# Point mutations in a nanobody designed against an Arenibacter MepB family protein

## Target and starting design

The target was a MepB family protein from Arenibacter, and the sequence used may represent only one domain of it.

Target sequence: MPIDTCDLYITKLEMEKEGQTYEACSYELGTLKVRARRSKITPKKCGQFVTVWKRDENGQTTPFKDSDSIDLLVITSCQGSLLGQFIFPKSILVEKGIIASSKNRGKRGFRVYPPWSKPMNKTAQSTQRWQKNYFIYSEK

The binder was a nanobody (VHH) of 114 residues.

Starting sequence: QVQLVETGGGLVQPGGSLRLSCTASGFTGNRILMTWYRQAPGKQRELVAVIIVPADLTNYTDSVRGRFTISRDNTKNMVYLQMNSLKPEDTAVYYCNVNRRRSWGQGTQVTVSS

A model of the two together, with the target as the first chain:
Amino acid sequence: MPIDTCDLYITKLEMEKEGQTYEACSYELGTLKVRARRSKITPKKCGQFVTVWKRDENGQTTPFKDSDSIDLLVITSCQGSLLGQFIFPKSILVEKGIIASSKNRGKRGFRVYPPWSKPMNKTAQSTQRWQKNYFIYSEK
Amino acid sequence: QVQLVETGGGLVQPGGSLRLSCTASGFTGNRILMTWYRQAPGKQRELVAVIIVPADLTNYTDSVRGRFTISRDNTKNMVYLQMNSLKPEDTAVYYCNVNRRRSWGQGTQVTVSS
Repeated sequence: MPIDTCDLYITKLEMEKEGQTYEACSYELGTLKVRARRSKITPKKCGQFVTVWKRDENGQTTPFKDSDSIDLLVITSCQGSLLGQFIFPKSILVEKGIIASSKNRGKRGFRVYPPWSKPMNKTAQSTQRWQKNYFIYSEK
Repeated sequence: QVQLVETGGGLVQPGGSLRLSCTASGFTGNRILMTWYRQAPGKQRELVAVIIVPADLTNYTDSVRGRFTISRDNTKNMVYLQMNSLKPEDTAVYYCNVNRRRSWGQGTQVTVSS
């Protein structure tokens, strides 16, 4: 399955042409526009990494913008038997500078810290602290 | 062990109102995504309404927009569905769900008959 959903009634599920390494897809939940990803564990760094970019008219990668048709970013994270999802509304992604706005350039990717992660530096700990509020564990 | 219990259904005339309630017992952790679904006889279960906390972002299927309102009470672990201007087409068993869990409650029957 390209994404892990418990909602049997999603609509307009599409695999994105790019980002297959992160299982990128989009779908609708009601009329909410969802972009979904699976984060990846990387060597030497705590937490997991996920890409969240699109291409502009010139073919260049660019962050999502607050004007883009996206309501939620859903990121599935797993590590061994631990599994869960971050459910990020656009508003928090704009506030935290992940989605571009008049105040921030946005990011093409960022790290997520599921609650089971143990980041050692203060910046990562602060990131985990706000991200925990958007995380749910999945049923096994 | 999480259990979902839907209440508040009943028999009502067209144009009437009902308020459905959902409780989750045994649940731990964040309650971020709360949804109402319904299943009419002979049809697949369909999404009715969703609320996403903490921003209280809400959305509805088109057939109920403007008539139904989803809400929640964080302190009581309650999710509600206020259903106004009910139509015979709203007749269904209504189910709630929290965080897209795979287990379902028994639902609550709503019957709108002329």

Residues are numbered sequentially along each chain, without an antibody numbering scheme. The site on the target comprised strand residues such as Leu29, Leu32, Leu72, Ile87 and Ile136, a helical stretch from Lys132 to Tyr134, and loop residues including Asp4, Asp7, Tyr9, Thr31 and Glu139. The starting nanobody met it with all three complementarity-determining loops (CDRs) and part of its framework. All structures and binding effects described here are model predictions, and experiments might show otherwise.

Each variant was made from the best design available at that point, the incumbent, and was compared with it.

## Ile52→Arg

In the starting design, Ile52 of CDR2 lay against the target's Leu72. Replacing it with arginine gave a far poorer predicted binder, and the mutation was dropped. The variant could not be placed on the target with confidence, so no new contacts could be assigned. A long, charged side chain was probably ill suited to this nonpolar spot, where it would have to shed water with little in return.

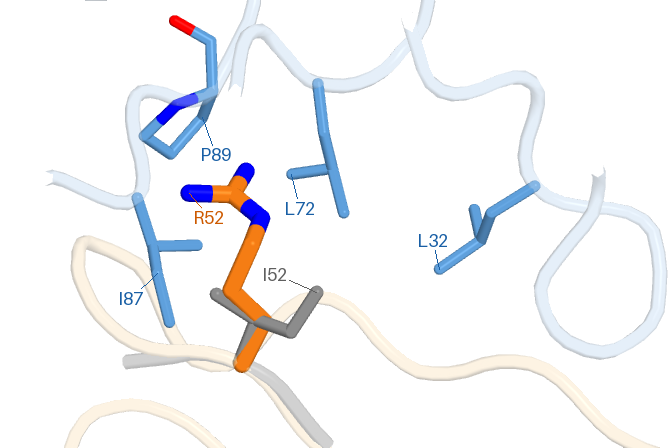
Ile52→Arg, with the variant laid onto the earlier design's pose, is shown with the old side chain in gray, the new one in orange and target residues Leu32, Leu72, Ile87 and Pro89 in blue. In every panel, a dashed line is a polar contact in that particular model; the text counts only contacts that most of the models share.

## Asn99→Gln

The CDR3 residue Asn99, which rested against the target's Ile136, was lengthened by one methylene group to glutamine. Computed binding went down sharply, and asparagine was retained. No reliable bound arrangement emerged. Because both residues carry the same amide, the result suggested a limit on length or geometry, although there were no contacts to confirm this.

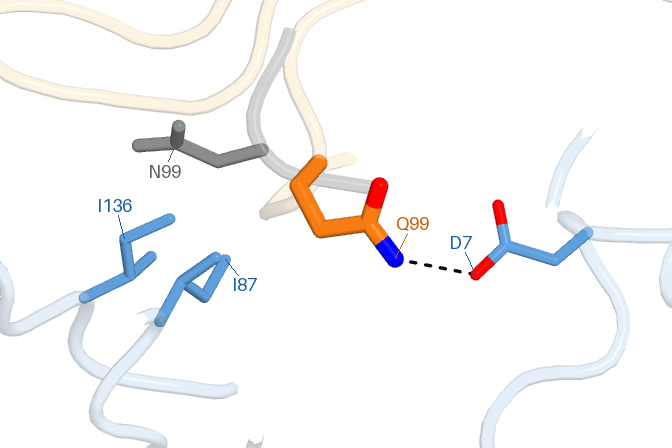
Asn99→Gln is shown with target residues Asp7, Ile87 and Ile136.

## Leu57→Ile

Leu57 in CDR2 contacted the target's Leu32 and was exchanged for its isomer, isoleucine. Predicted binding was improved, and this variant became the incumbent. The new side chain lay against the target's Pro89 instead. As size and hydrophobicity were essentially the same, the gain probably came from shape, with branching nearer the backbone presenting a better surface to the proline ring.

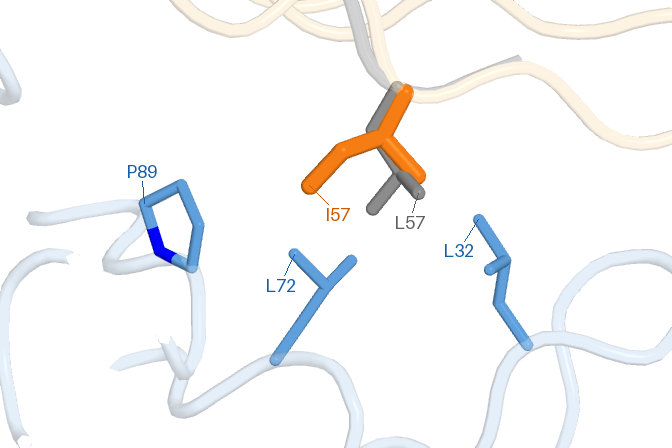
Leu57→Ile is shown with target residues Leu32, Leu72 and Pro89.

## Leu33→Phe

In the incumbent, Leu33 of CDR1 touched the target's Leu29 and Ile87. The variant with phenylalanine here was far inferior by the score and was set aside. The ring reached the same target residues, while the binder's Arg102 gained a salt bridge to the target's Asp4 and lost its backbone hydrogen bond to Glu139. These changes did not readily explain so large a loss. One possibility was that the bulky, rigid ring fitted poorly in a space suited to leucine.

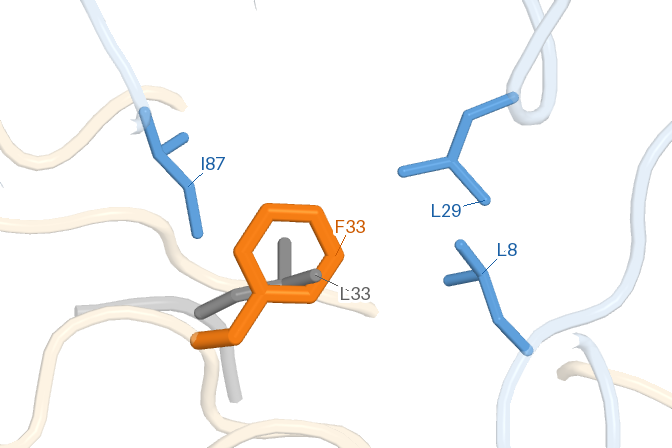
Leu33→Phe is shown with target residues Leu8, Leu29 and Ile87.

## Arg100→Gly

Arg100 in CDR3 formed a salt bridge with the target's Asp7, made hydrogen bonds to Tyr27 and Gln85, and lay against Cys6. When it was mutated to glycine, predicted affinity fell, and the incumbent stood. Glycine only grazed the target's Leu8. The binder's neighboring Arg101 also lost its salt bridge and close contact with the target's Glu139, and Arg102 lost its backbone hydrogen bond to that residue. Removing the side chain thus eliminated a polar network and may also have loosened the loop.

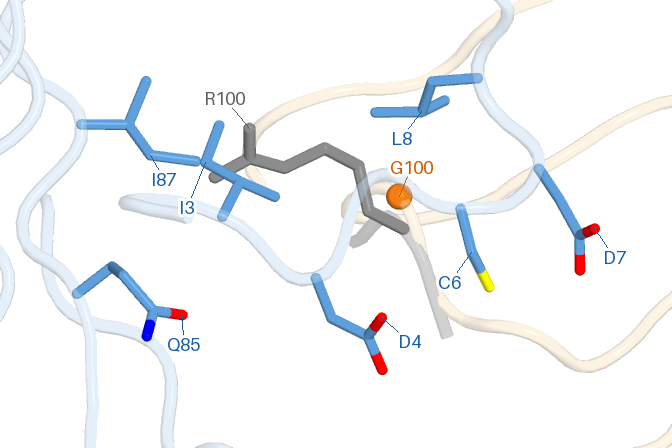
Arg100→Gly is shown with target residues Ile3, Asp4, Cys6, Asp7, Leu8, Gln85 and Ile87.

## Arg100→His

The same arginine, with its links to the target's Cys6, Asp7, Tyr27 and Gln85, was next replaced by histidine. This variant was a poorer predicted binder than the incumbent and was not kept. Histidine preserved a hydrogen bond to Gln85 and touched the target's Leu8 and Ile136, but no longer engaged Asp7 or Tyr27. Elsewhere, the binder's Arg102 gained a salt bridge to the target's Asp4, and its Leu33 lost contact with the target's Leu29. Together with the glycine result, this suggested that the position benefited from arginine's reach and positive charge, which the shorter, mostly neutral histidine could not supply.

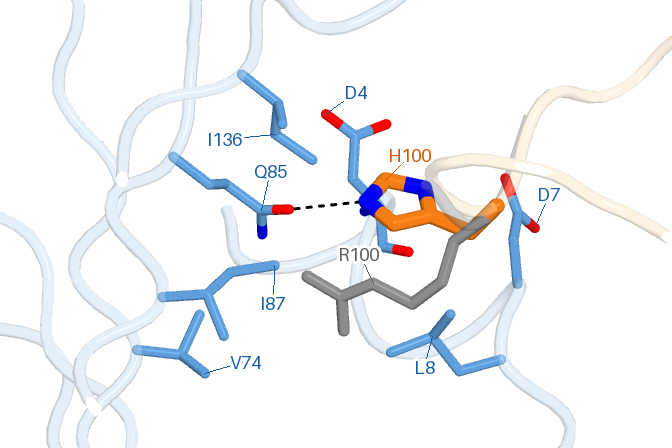
Arg100→His is shown with target residues Asp4, Asp7, Leu8, Val74, Gln85, Ile87 and Ile136.

## Ile32→Met

The binder's Ile32, in CDR1, nestled among target residues Ile87, Tyr134, Phe135 and Ile136. With methionine in its place, predicted binding was greatly reduced, so isoleucine stayed. The modelled placement of this variant was too uncertain for its contacts to be read. Methionine is also hydrophobic, but it is unbranched and more flexible, so this patch may have depended on the compact shape of isoleucine.

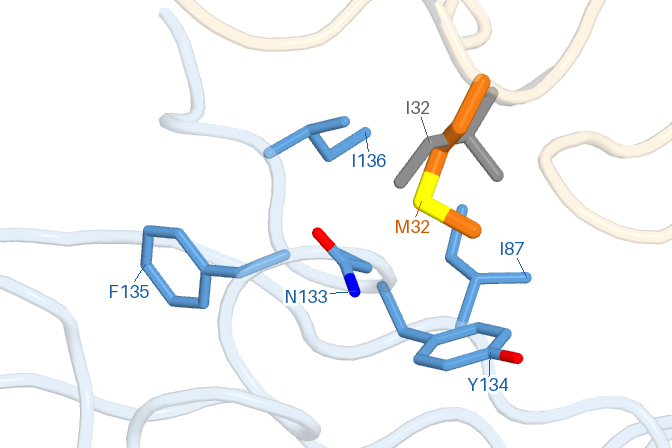
Ile32→Met is shown with target residues Ile87, Asn133, Tyr134, Phe135 and Ile136.

## Arg101→His

Arg101 in CDR3 ran alongside the target's Glu139 and formed a salt bridge with it. Substituting histidine made computed binding go down, and the mutation was discarded. Histidine made only marginal contact with Glu139, and the backbone hydrogen bond from the binder's Arg102 to that glutamate disappeared. A new contact between framework Leu47 and the target's Tyr9 did not compensate. Loss of the charge pair was the likeliest cause.

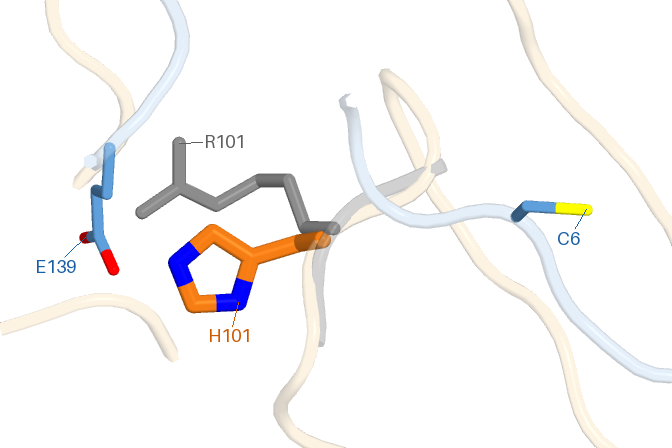
Arg101→His is shown with target residues Cys6 and Glu139.

## Val50→Leu

Val50 in CDR2 only brushed the target's Leu32 and was enlarged to leucine. Predicted affinity rose, and the variant, which also carried Leu57→Ile, took over as incumbent. Leu50 reached the target's Leu29, and the binder's Ile57 picked up a contact with the target's Leu32. In the framework, Arg45 lost contact with the target's Tyr9 and Leu47 with its Leu29. The extra carbon probably filled space over the hydrophobic strands that valine had left open, outweighing those losses.

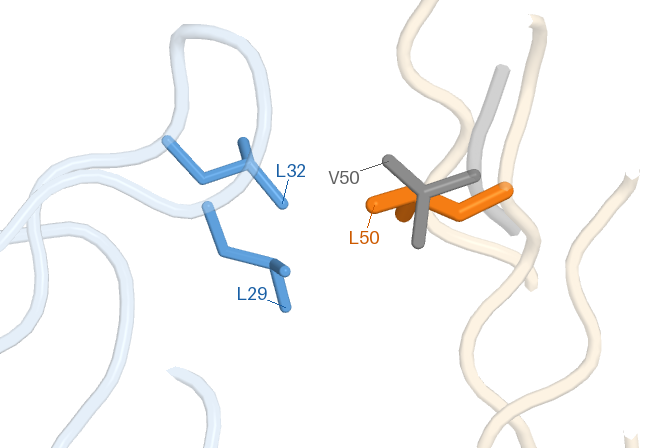
Val50→Leu is shown with target residues Leu29 and Leu32.

## Arg102→Glu

In the incumbent, Arg102 of CDR3 lay against the target's Glu139 and hydrogen-bonded to it through its own backbone, with further bonds to the backbone of Glu139 and Lys140. Reversing its charge with glutamate produced a much poorer predicted binder, which was rejected. Those interactions were gone, and the new carboxylate sat close to that of Glu139. Repulsion between the like charges probably added to the loss, which a new contact between the binder's Arg100 and the target's Leu8 did not offset.

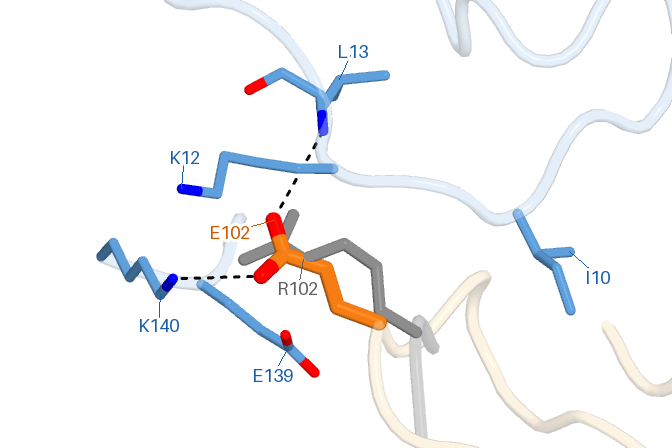
Arg102→Glu is shown with target residues Ile10, Lys12, Leu13, Glu139 and Lys140.

## Pro54→Val

Pro54 of CDR2, which sat against the target's Tyr134, was changed to valine. The variant was inferior by the score, and proline remained. Valine still touched Tyr134, while the binder's Arg45 and Ala55 gained contacts with the target's Tyr9 and Pro89, respectively. The contacts therefore did not account for the decline. Proline restricts the backbone and may have helped hold the loop in its bound shape.

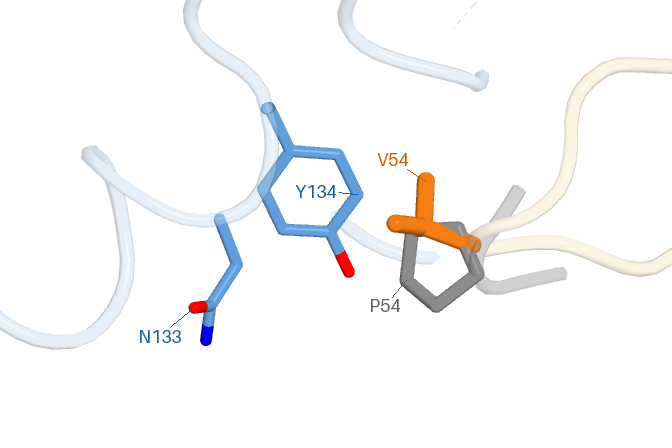
Pro54→Val is shown with target residues Asn133 and Tyr134.

## Arg102→Val

The binder's Arg102, hydrogen-bonded to the target's Glu139 and Lys140, was also replaced with the small, uncharged valine. Predicted binding was reduced, leaving the incumbent in place. The hydrogen bond from the binder's backbone to Glu139 survived, but the side-chain interactions did not. The penalty was milder than with glutamate, consistent with valine giving up arginine's contacts without introducing repulsion.

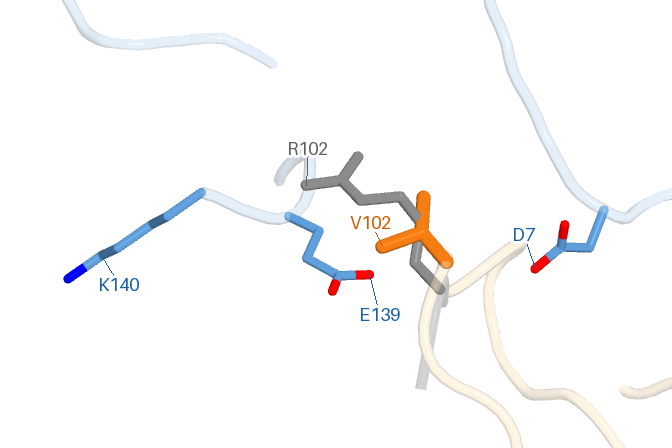
Arg102→Val is shown with target residues Asp7, Glu139 and Lys140.

## Val53→Ala

Val53 in CDR2 had no persistent contact with the target and was shortened to alanine. The resulting variant was a better predicted binder and became the incumbent, adding this mutation to those at positions 50 and 57. Alanine made no lasting contact either, so the interface offered no direct explanation. A smaller residue between the binder's Ile52 and Pro54 may have let the loop settle more easily.

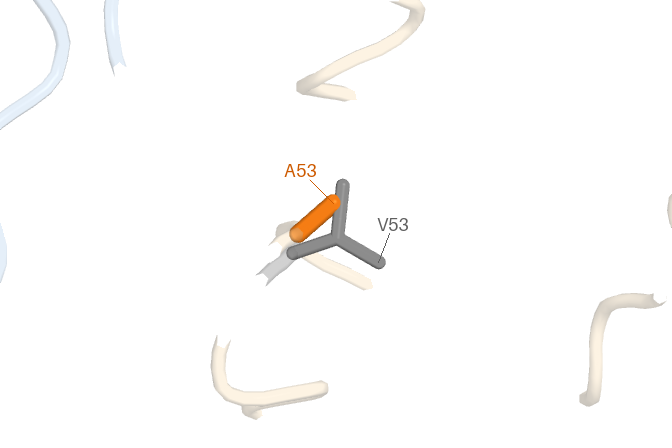
Val53→Ala is shown alone, as no target residue is close enough to be drawn.

## Ile57→Trp

The incumbent's Ile57, in contact with the target's Pro89, was mutated to tryptophan. Predicted affinity fell steeply, and the mutation was not adopted. The indole spread across the target's Leu32, Leu72 and Pro89, and framework Leu47 regained contact with the target's Leu29. However, the binder's Ile32 lost the target's Ile87, its Leu33 lost Leu29, and its Asn59 lost a hydrogen bond to the backbone of the target's Thr31. The large ring apparently made its own contacts at the expense of the surrounding fit.

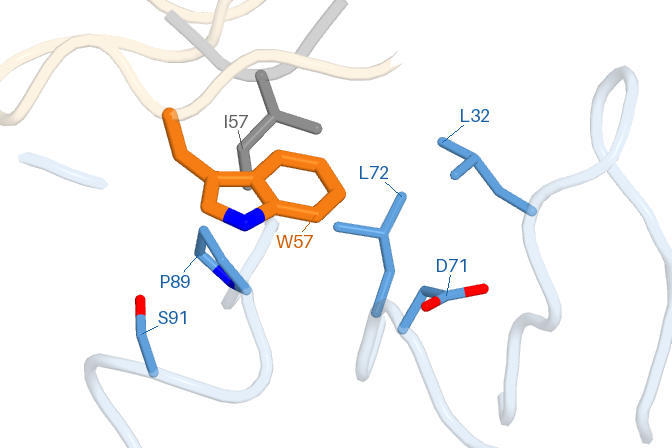
Ile57→Trp is shown with target residues Leu32, Asp71, Leu72, Pro89 and Ser91.

## Ile57→Tyr

Tyrosine was also tested in place of the binder's Ile57, beside the target's Pro89. Computed binding went down by a wide margin, and isoleucine was kept. Tyrosine formed no stable contact with the target. Taken with the tryptophan variant, this suggested that a large aromatic ring could not be accommodated here without either disturbing the interface or turning away from it.

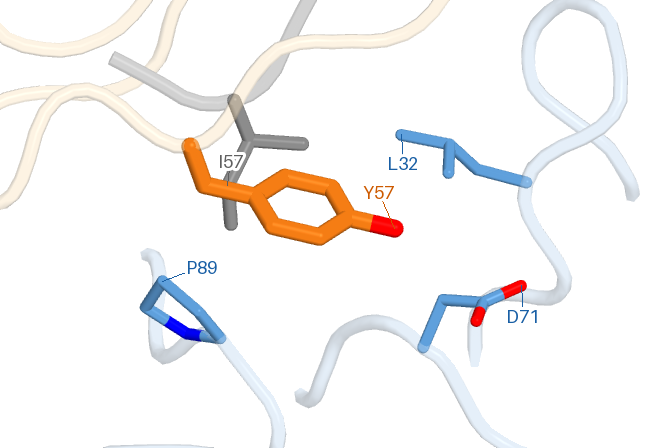
Ile57→Tyr is shown with target residues Leu32, Asp71 and Pro89.

## The resulting design

The best design overall was Val50→Leu/Val53→Ala/Leu57→Ile, with all its mutations in CDR2. It was a far better predicted binder than the starting nanobody, and its interface was modelled with confidence.

Final sequence: QVQLVETGGGLVQPGGSLRLSCTASGFTGNRILMTWYRQAPGKQRELVALIIAPADITNYTDSVRGRFTISRDNTKNMVYLQMNSLKPEDTAVYYCNVNRRRSWGQGTQVTVSS

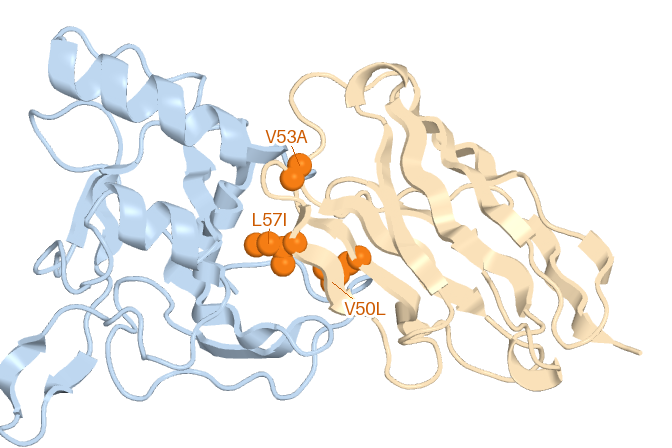
The whole final complex is shown with the target in pale blue, the binder in pale orange and the side chains that differ from the start as orange spheres.

## What the predictions favored at this site

Over the target's hydrophobic face, the predictions favored branched aliphatic side chains of closely matched size. The binder's Ile32 covered the target's Ile87, Tyr134 and Ile136, and its Leu33 met Leu29 and Ile87. In CDR2, Leu50 lay over the target's Leu29 and Leu32, Ile52 against Leu72, and Ile57 against Pro89. Proline was preferred to valine at binder position 54, alanine to valine at 53, and asparagine to glutamine at 99.

At the polar, acidic part of the site, the predictions favored arginine at binder positions 100 to 102. In the final model, Arg100 hydrogen-bonded to the target's Tyr27 and Gln85, Arg101 paired with Glu139, and Arg102 paired with Asp4 while also contacting Glu139. The binder's Asn30 and Asn59 bonded to the target's Lys132 and Thr31, respectively, and framework residues gathered around the target's Tyr9, but these positions were not varied.

The predictions argued most strongly against aromatic rings at binder positions 33 and 57, arginine at 52, methionine at 32, glutamine at 99, and a negative charge at 102 beside the target's Glu139.